The target is a SnoaL-like protein from Nocardiopsaceae.

Target sequence: MNESALPAHRDPAEAARELFRRHTAALAARDLDRVVANYEEDAVIVRFDTVARGRAEIRAFFDRYLALDPEPRAAVAVNVTEDVVTYHVRLRLDGEPVDGFGTLVLRNGRFWRQTAAFVPAVIAGSGDSRRGPAH

Starting minibinder sequence: GIREYLERLREIRELAAGASDEEKRIYGFQASGVALGALDFVRDEPGEVTRRELEELVDEVEYLAEAADNGILRMLARKLEELRSRVR

The predicted pose of the binder on its target:
């Protein structure tokens, strides 16, 4: 077992949430070493347009992602099991509002498989969270 | 090379011609993957890309961005244009 930060401290699902939070924090800090450390050595990230296999390709994948100047805005939904995270996040890529969707499968306390996709913000005109139910 | 990305974007443009708004959004999503791959290629291999080829690429991405009303394509066109000084 080659685990950097995810012993099952209390609840395995909570540990999965903590890894996801740590991962998003590493991305926000633009710390590629910490980002890559969250992945297994043989991890795979797959998008509809590309595949990254192993840590070297995953590092390049995230270097390219960071070059798009991502600015996280919200974790719209995150649901977990002991070893799966599914997420819907809102961010900006070079100022453009984007929804990101994905799934992460954990192994040995790290990400082993990931799917990901970006789409234009799916709720146009409702991205303003200040419009709550006070209508 | 870069001309493969151009060919794929042009094929998508042809599929989108006459398509419904909903279908155009789907084609816009497909194009965004191609355009992102093209951006990666230009960043990695700028010496393999001429300014004319980059202009053609930007034109195709901008056309599809407008046709599909796709903000990711608009952003990618802007990122591609930023690389103009790095290509041949």
């Amino acid at each position: 077992m080659n685990e950097s930060a995810l012993p099952a401290h209390r609840d395995p699902a909570e540990a999965a949430r903590e890894l996801f939070r740590r991962h998003t924090a590493a991305l926000a800090a633009r710390d590629l070493d910490r980002v890559v450390a969250n992945y297994e050595e043989d991890a795979v990230i797959v998008r509809f347009d590309t595949v990254a296999r192993g840590r070297a390709e995953i590092r390049a994948f995230f270097d390219r992602y960071l070059a798009l100047d991502p600015e996280p805005r919200a974790a719209v939904a995150v649901n977990v099991t002991e070893d799966v995270v599914t997420y819907h996040v809102r961010l900006r890529l070079d100022g453009e509002p984007v929804d990101g969707f994905g799934t992460l499968v954990l192994r040995n306390g790290r990400f082993w498989r990931q799917t990901a996709a970006f789409v234009p913000a799916v709720i146009a005109g409702s991205g303003d969270s200040r419009r709550g139910p006070a209508h | 090379g870069i001309r493969e990305y151009l060919e794929r974007l042009r094929e998508i443009r042809e599929l989108a011609a006459g398509a419904s708004d909903e279908e155009k959004r789907i084609y816009g999503f497909q194009a965004s993957g191609v355009a992102l791959g093209a951006l990666d290629f230009v960043r990695d291999e700028p010496g393999e890309v001429t300014r004319r080829e980059l202009e053609e690429l930007v034109d195709e991405v901008e056309y599809l961005a407008e046709a599909a009303d796709n903000g990711i394509l608009r952003m990618l066109a802007r990122k591609l244009e930023e690389l103009r000084s790095r290509v041949r």

All structures and binding outcomes described here are computed predictions, not laboratory measurements.

## Design 1: positions 44, 71 and 72

How does the starting binder respond to p.Asp44Thr/p.Gly71Ile/p.Ile72Val? Asp44, in its second helix, forms a salt bridge with target Arg64. In its fourth helix, Gly71 grazes target Glu96 and Pro120, while Ile72 rests against target Val98, Phe118, Val119 and Pro120.

Predicted affinity falls sharply, and no reliable binding pose emerges. Lost charge pairing, crowding at 71 and reduced packing at 72 could each contribute. The starting design remains the running best.

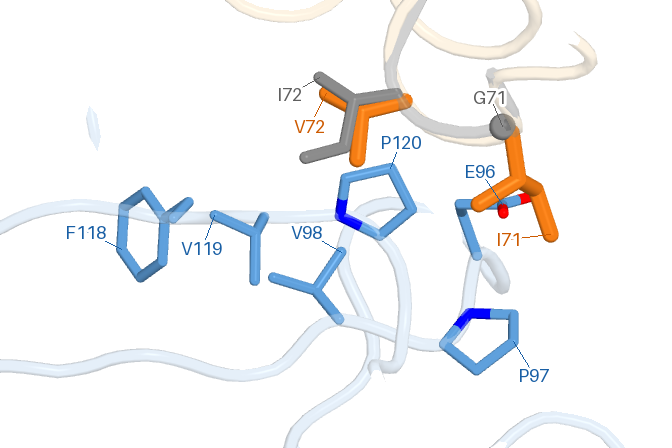
Binder mutations p.Gly71Ile/p.Ile72Val overlaid on the earlier pose near target Glu96, Val98, Phe118 and Pro120, with old side chains gray, new ones orange and target residues blue. Here and below, any dashes link polar atoms that lie close in one sampled model; the text goes by what most predictions agree on, which may be fewer bonds.

## Design 2: position 78

What does p.Arg78Asn do? Arg78, in the binder's fourth helix, makes a salt bridge with the target's loop residue Asp94 and hydrogen-bonds to its backbone.

The calculation strongly disfavors the mutation and yields no trustworthy pose. Asparagine is neutral and much shorter, so it probably cannot replace arginine's hold on this acidic loop. Arg78 stays.

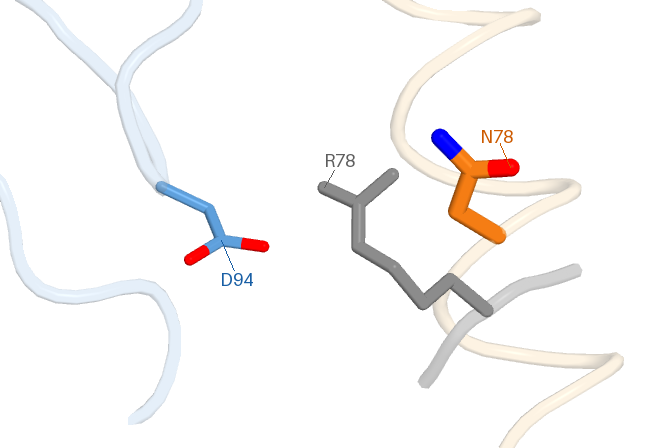
Binder mutation p.Arg78Asn beside target Asp94.

## Design 3: position 71

What follows from p.Gly71Asp alone? The binder's glycine only brushes target Glu96 and Pro120.

Predicted affinity falls steeply, leaving the pose uncertain, and the mutation is discarded. There may be little room for a side chain here, and a negative charge near target Glu96 could add repulsion.

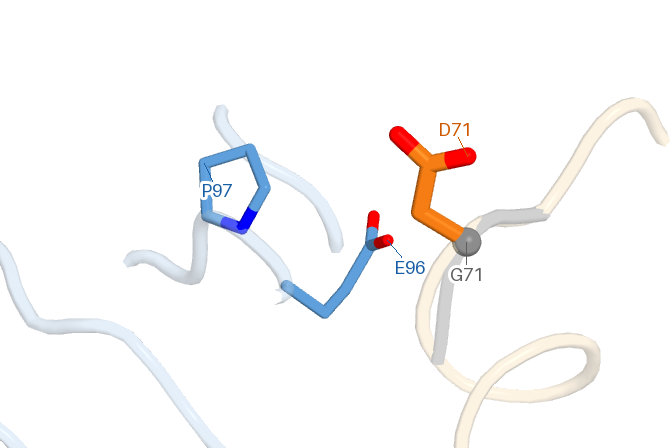
Binder mutation p.Gly71Asp overlaid on the earlier pose near target Glu96 and Pro97.

## Design 4: position 29

How does p.Phe29Leu fare? Phe29, in the binder's second helix, lies against target Phe48 and Val119.

Predicted affinity is about the same, so the running best stands. Leu29 keeps the Val119 contact but loses Phe48. Elsewhere, binder Asn70 meets target Pro120, and binder Lys79 loses its hydrogen bond to the backbone of target Ala67. A smaller hydrophobic side chain appears sufficient here.

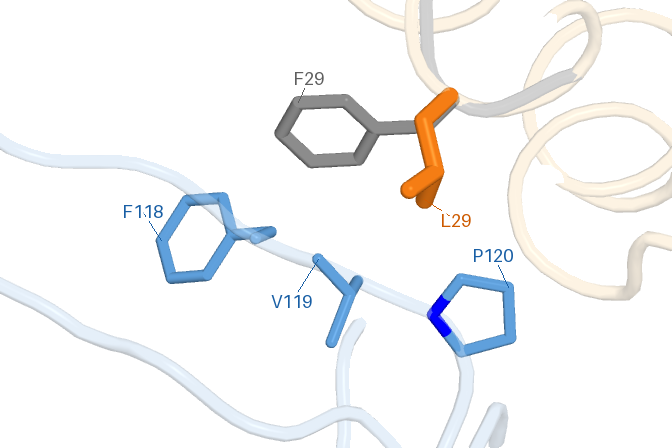
Binder mutation p.Phe29Leu near target Phe118, Val119 and Pro120, with the old binder overlaid on the new pose.

## Design 5: positions 44, 71 and 79

What happens with p.Asp44Glu/p.Gly71Arg/p.Lys79Asp? Binder Asp44 pairs with target Arg64, and Gly71 skims target Glu96 and Pro120. Lys79, in the fourth helix, hydrogen-bonds to the backbone of target Ala67 and leans on Leu68 and Asp94.

This combination is heavily disfavored by the calculation, which finds no convincing pose, and it is set aside. Aspartate at 79 cannot donate lysine's hydrogen bond and would bring negative charge toward target Asp94. Arginine may also crowd position 71, but the effects cannot be separated.

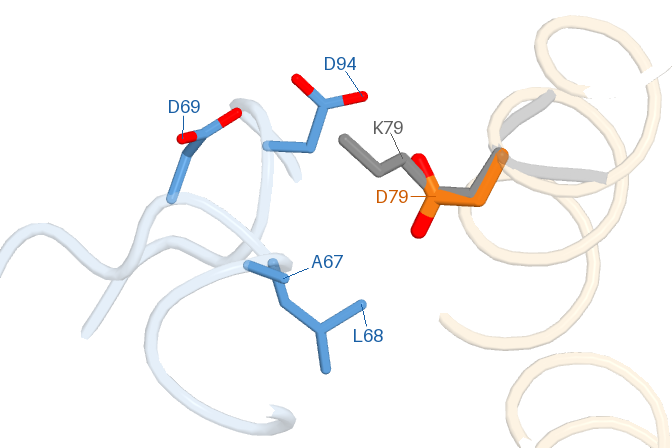
Binder mutation p.Lys79Asp overlaid on the earlier pose among target Ala67, Leu68, Asp69 and Asp94.

## Design 6: position 33

What is the effect of p.Gly33Asn? Gly33, in the binder's second helix, makes only glancing contact with target Asp49.

Predicted affinity rises, and this design becomes the running best. Asn33 packs against the target's loop residue Phe48, and the pose shifts. The added side chain plausibly fills a gap, although the repositioning may matter too.

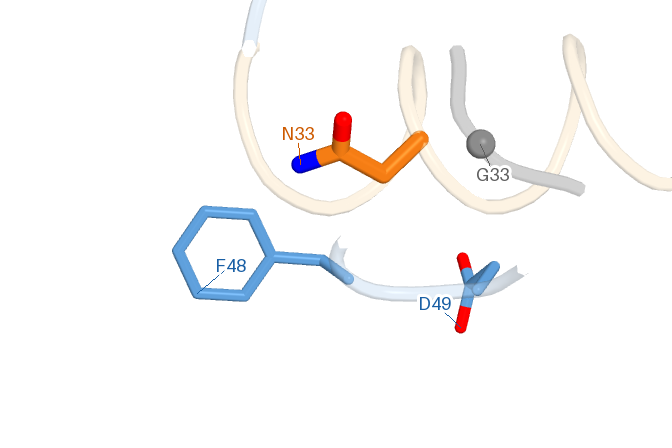
Binder mutation p.Gly33Asn beside target Phe48 and Asp49.

## Design 7: position 75

How does p.Met75Phe compare with the running best? Met75, in the binder's fourth helix, nestles against target Leu93, Asp94 and Glu96.

A large fall in predicted affinity follows, with no dependable pose. Flexible methionine can probably follow a surface that a broad, rigid ring cannot fit. Met75 is retained.

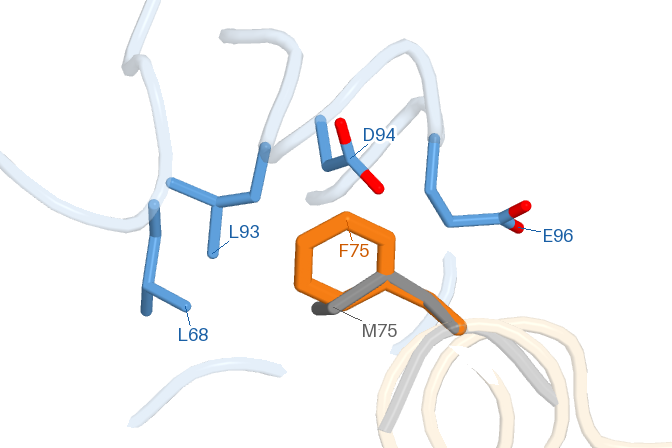
Binder mutation p.Met75Phe overlaid on the earlier pose near target Leu68, Leu93, Asp94 and Glu96.

## Design 8: position 39

What does p.Leu39Phe bring? Leu39, in the binder's second helix, only just reaches Leu68 on a target helix.

The calculation favors the mutation, which joins Asn33 in the running best. Phe39 packs against target Ala67 and Leu68, and binder Lys79 gains a salt bridge with target Asp69. The larger ring likely covers a hydrophobic patch that leucine leaves mostly unused.

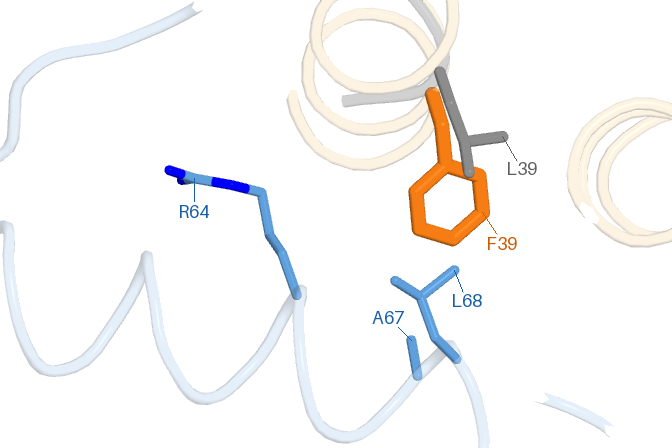
Binder mutation p.Leu39Phe near target Arg64, Ala67 and Leu68.

## Design 9: positions 52, 55 and 60

What comes of p.Arg52Glu/p.Glu55Asp/p.Glu60Ile? These residues sit in the binder's third helix, and none has a lasting contact with the target.

Predicted affinity hardly moves, and the mutations are not kept. The new side chains also stay clear of the target, which probably explains the tolerance. Binder Met75 picks up target Leu68, and binder Arg78 pairs with target Glu96, without evident benefit.

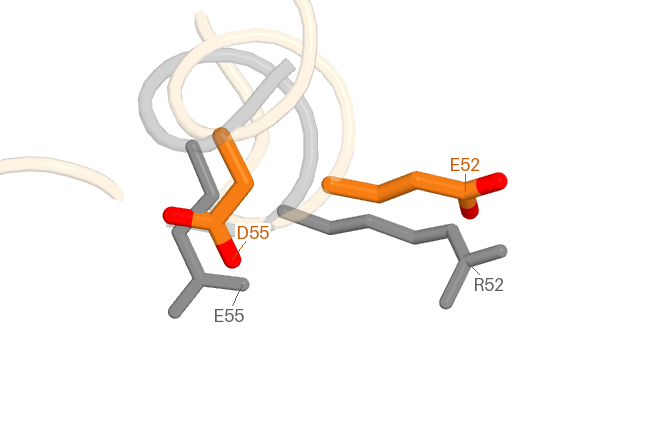
Binder mutations p.Arg52Glu/p.Glu55Asp, with no target residue near enough to draw.

## Design 10: position 72

How does p.Ile72Val fare by itself? Binder Ile72 sits on the target's hydrophobic strand residues Val98, Phe118, Val119 and Pro120.

Predicted affinity falls, so isoleucine stays. Val72 still touches Val119 and Pro120 but loses Val98 and Phe118. Valine is just one carbon smaller, which suggests that this patch needs isoleucine's full reach.

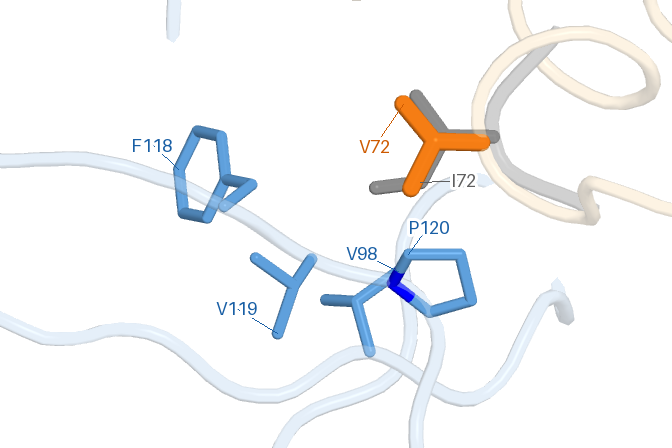
Binder mutation p.Ile72Val against target Val98, Phe118, Val119 and Pro120.

## Design 11: position 66

What does the charge reversal p.Glu66Lys do? Glu66, in the binder's third helix, has no persistent partner on the target.

The calculation is essentially indifferent, and the running best is unchanged. Lys66 finds no partner either, so the charge is probably too remote to matter.

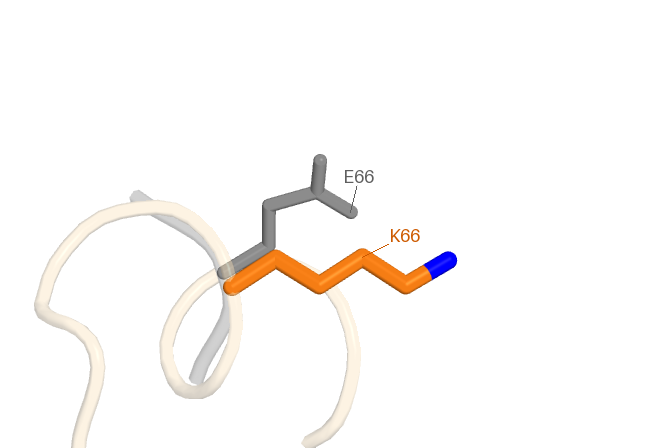
Binder mutation p.Glu66Lys, with no target residue close enough to show.

## Design 12: positions 39, 72 and 82

What results from p.Phe39Leu/p.Ile72Val/p.Glu82Arg? Binder Phe39 covers target Ala67 and Leu68, and Ile72 covers target Val98, Phe118, Val119 and Pro120. Glu82, in the fourth helix, sits near the similarly charged target Asp94.

Predicted affinity falls a long way, and the set is rejected. Arg82 forms a salt bridge with Asp94, but Leu39 scarcely reaches Leu68, Val72 keeps only Pro120, and binder Asp40 loses its salt bridge with target Arg64. The lost packing likely outweighs any gain from the new charge pair, whose own value remains unknown.

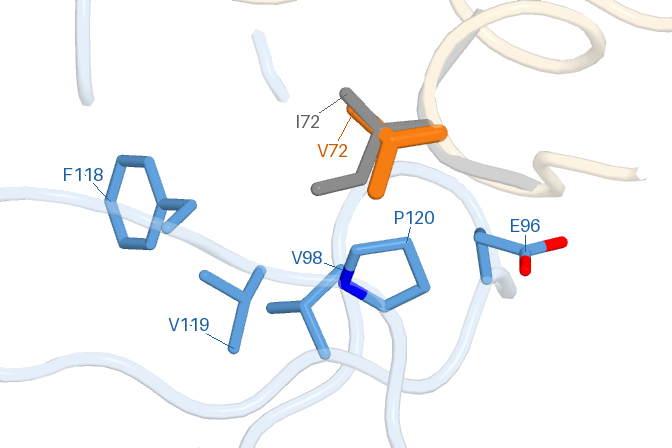
Binder mutation p.Ile72Val near target Glu96, Val98, Phe118, Val119 and Pro120.

## Design 13: positions 3, 43 and 51

How is p.Arg3Gln/p.Arg43Tyr/p.Arg51Lys received? Arg3 and Arg51, in the binder's first and third helices, make no sustained target contact. Arg43, in the second helix, forms a salt bridge with target Asp63 and touches Ala67.

The set is favored by the calculation, and all three mutations enter the running best. Tyr43 hydrogen-bonds to target Asp63 and packs along Asp63, Arg64 and Ala67, while Gln3 and Lys51 stay off the interface. A ring lying along the target helix, with a hydroxyl to keep a polar link, is the likeliest explanation, though no design isolates it.

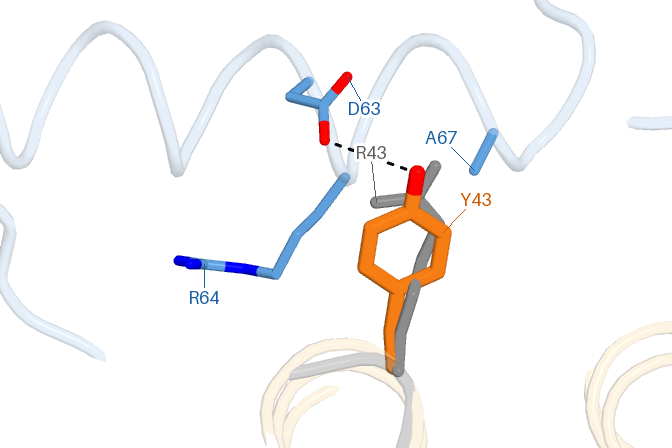
Binder mutation p.Arg43Tyr beside target Asp63, Arg64 and Ala67.

## Design 14: position 25

What is the effect of p.Arg25Lys? Arg25 lies in the binder's second helix without consistently touching the target.

Predicted affinity holds about level, and Arg25 stays. Lysine preserves the charge and likewise makes no regular contact, so the interface presumably sees little difference.

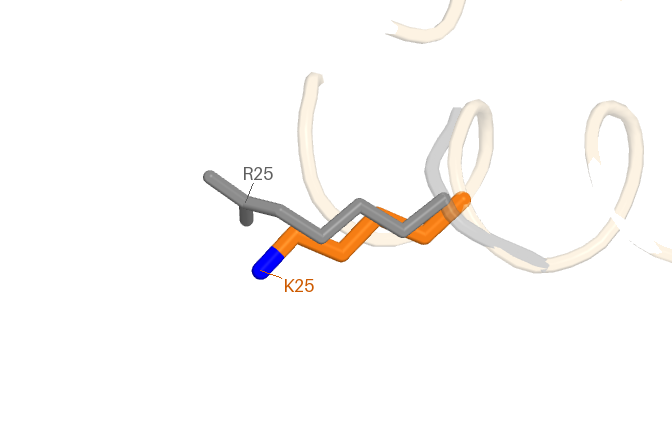
Binder mutation p.Arg25Lys, with no target residue within drawing range.

## Design 15: position 71

What happens with p.Gly71Tyr? In the running best, binder Gly71 lightly touches target Glu96.

The calculation disfavors the mutation, and glycine is kept. Tyr71 packs on target Glu96, Pro97 and Pro120 and hydrogen-bonds to the backbones of Pro97 and Ala121. Binder Met75, Arg78 and Lys79 also gain contacts with target Asp94 or Glu96, yet binder Ile72 loses target Phe118. Every replacement tried at 71 appears in a design with lower predicted affinity, suggesting that a side chain here disturbs the close fit of the fourth helix, whatever contacts it adds.

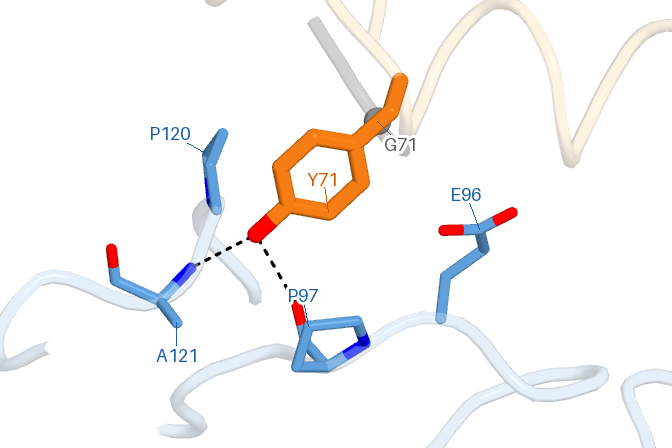
Binder mutation p.Gly71Tyr among target Glu96, Pro97, Pro120 and Ala121.

## Design 16: position 55

What does p.Glu55Asp do on its own? Glu55, in the binder's third helix, has no regular target contact.

There is no appreciable change in predicted affinity, and the mutation is not adopted. Asp55 also stays off the interface. The backbone of binder Gly37 gains a hydrogen bond to target Asp49 while binder Leu36 loses touch with it, an exchange with no obvious link to the mutation.

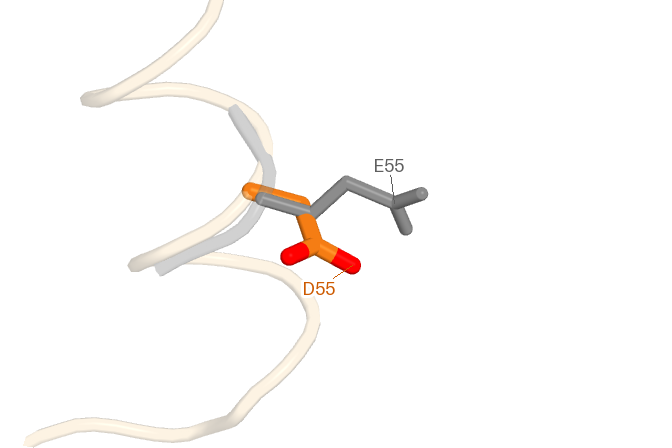
Binder mutation p.Glu55Asp, with no target residue nearby to draw.

## Design 17: position 87

How does p.Val87Ala fare? Val87 sits in a loop at the binder's C-terminal end, with no stable target contact.

Predicted affinity stays much the same, as does the running best. Ala87 makes no stable contact either, so this tail probably contributes little to the interface.

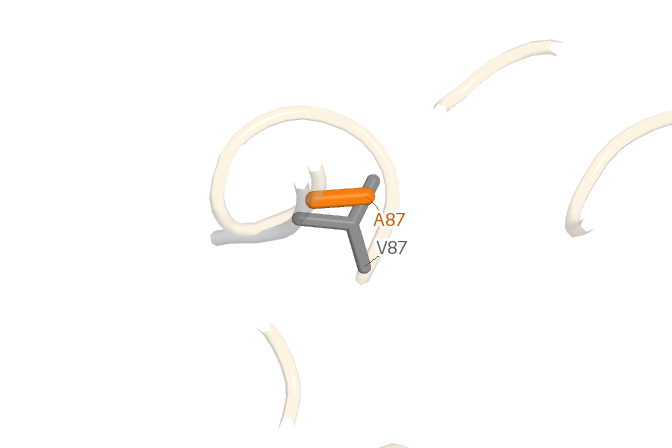
Binder mutation p.Val87Ala, with no target residue close enough to appear.

## What the predictions favor

The overall best is design 13, which carries p.Arg3Gln/p.Gly33Asn/p.Leu39Phe/p.Arg43Tyr/p.Arg51Lys. Its predicted affinity is far above that of the starting binder, and its interface is modelled with confidence.

Its sequence is: GIQEYLERLREIRELAAGASDEEKRIYGFQASNVALGAFDFVYDEPGEVTKRELEELVDEVEYLAEAADNGILRMLARKLEELRSRVR

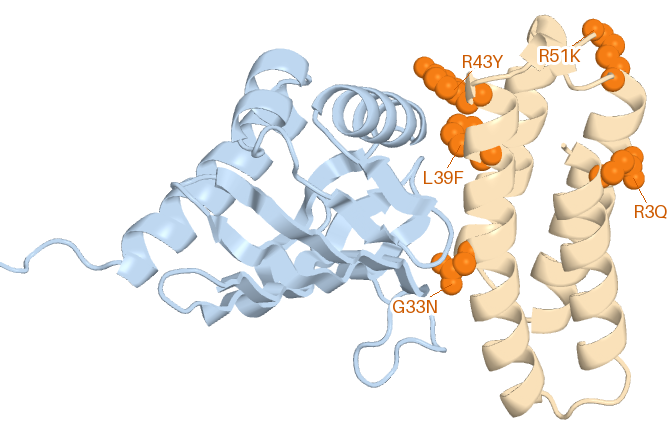
The whole final complex, with the target pale blue, the binder pale orange and side chains that differ from the start as orange spheres.

The binder's second and fourth helices carry the interface. Along the second, the predictions favor fuller packing: asparagine at 33 against target Phe48, phenylalanine at 39 against target Leu68, and probably tyrosine at 43 along target Asp63, Arg64 and Ala67. Position 29 accepts phenylalanine or leucine against target Val119. Binder Leu36 rests on target Arg47 and Asp49, acidic Asp40 pairs with target Arg47 and Arg64, and Asp44 also pairs with Arg64, although none of these three is tested alone.

Along the fourth helix, the predictions favor keeping the existing fit: glycine at 71, isoleucine at 72 on the hydrophobic patch around target Val98 and Phe118, flexible methionine at 75 beside target Leu93, and arginine at 78 for target Asp94. Lysine at 79 appears to suit the target's Ala67 backbone and acidic Asp69.

The changes to avoid, by these calculations, are adding a side chain at 71, shortening 72, placing a rigid ring at 75 and giving up the long, positive side chain at 78. An acid at 79 is suspect too, though it is tried only in combination. Mutations confined to positions off the interface leave predicted affinity about level, and extra hydrogen bonds or salt bridges do not appear to make up for disturbed packing.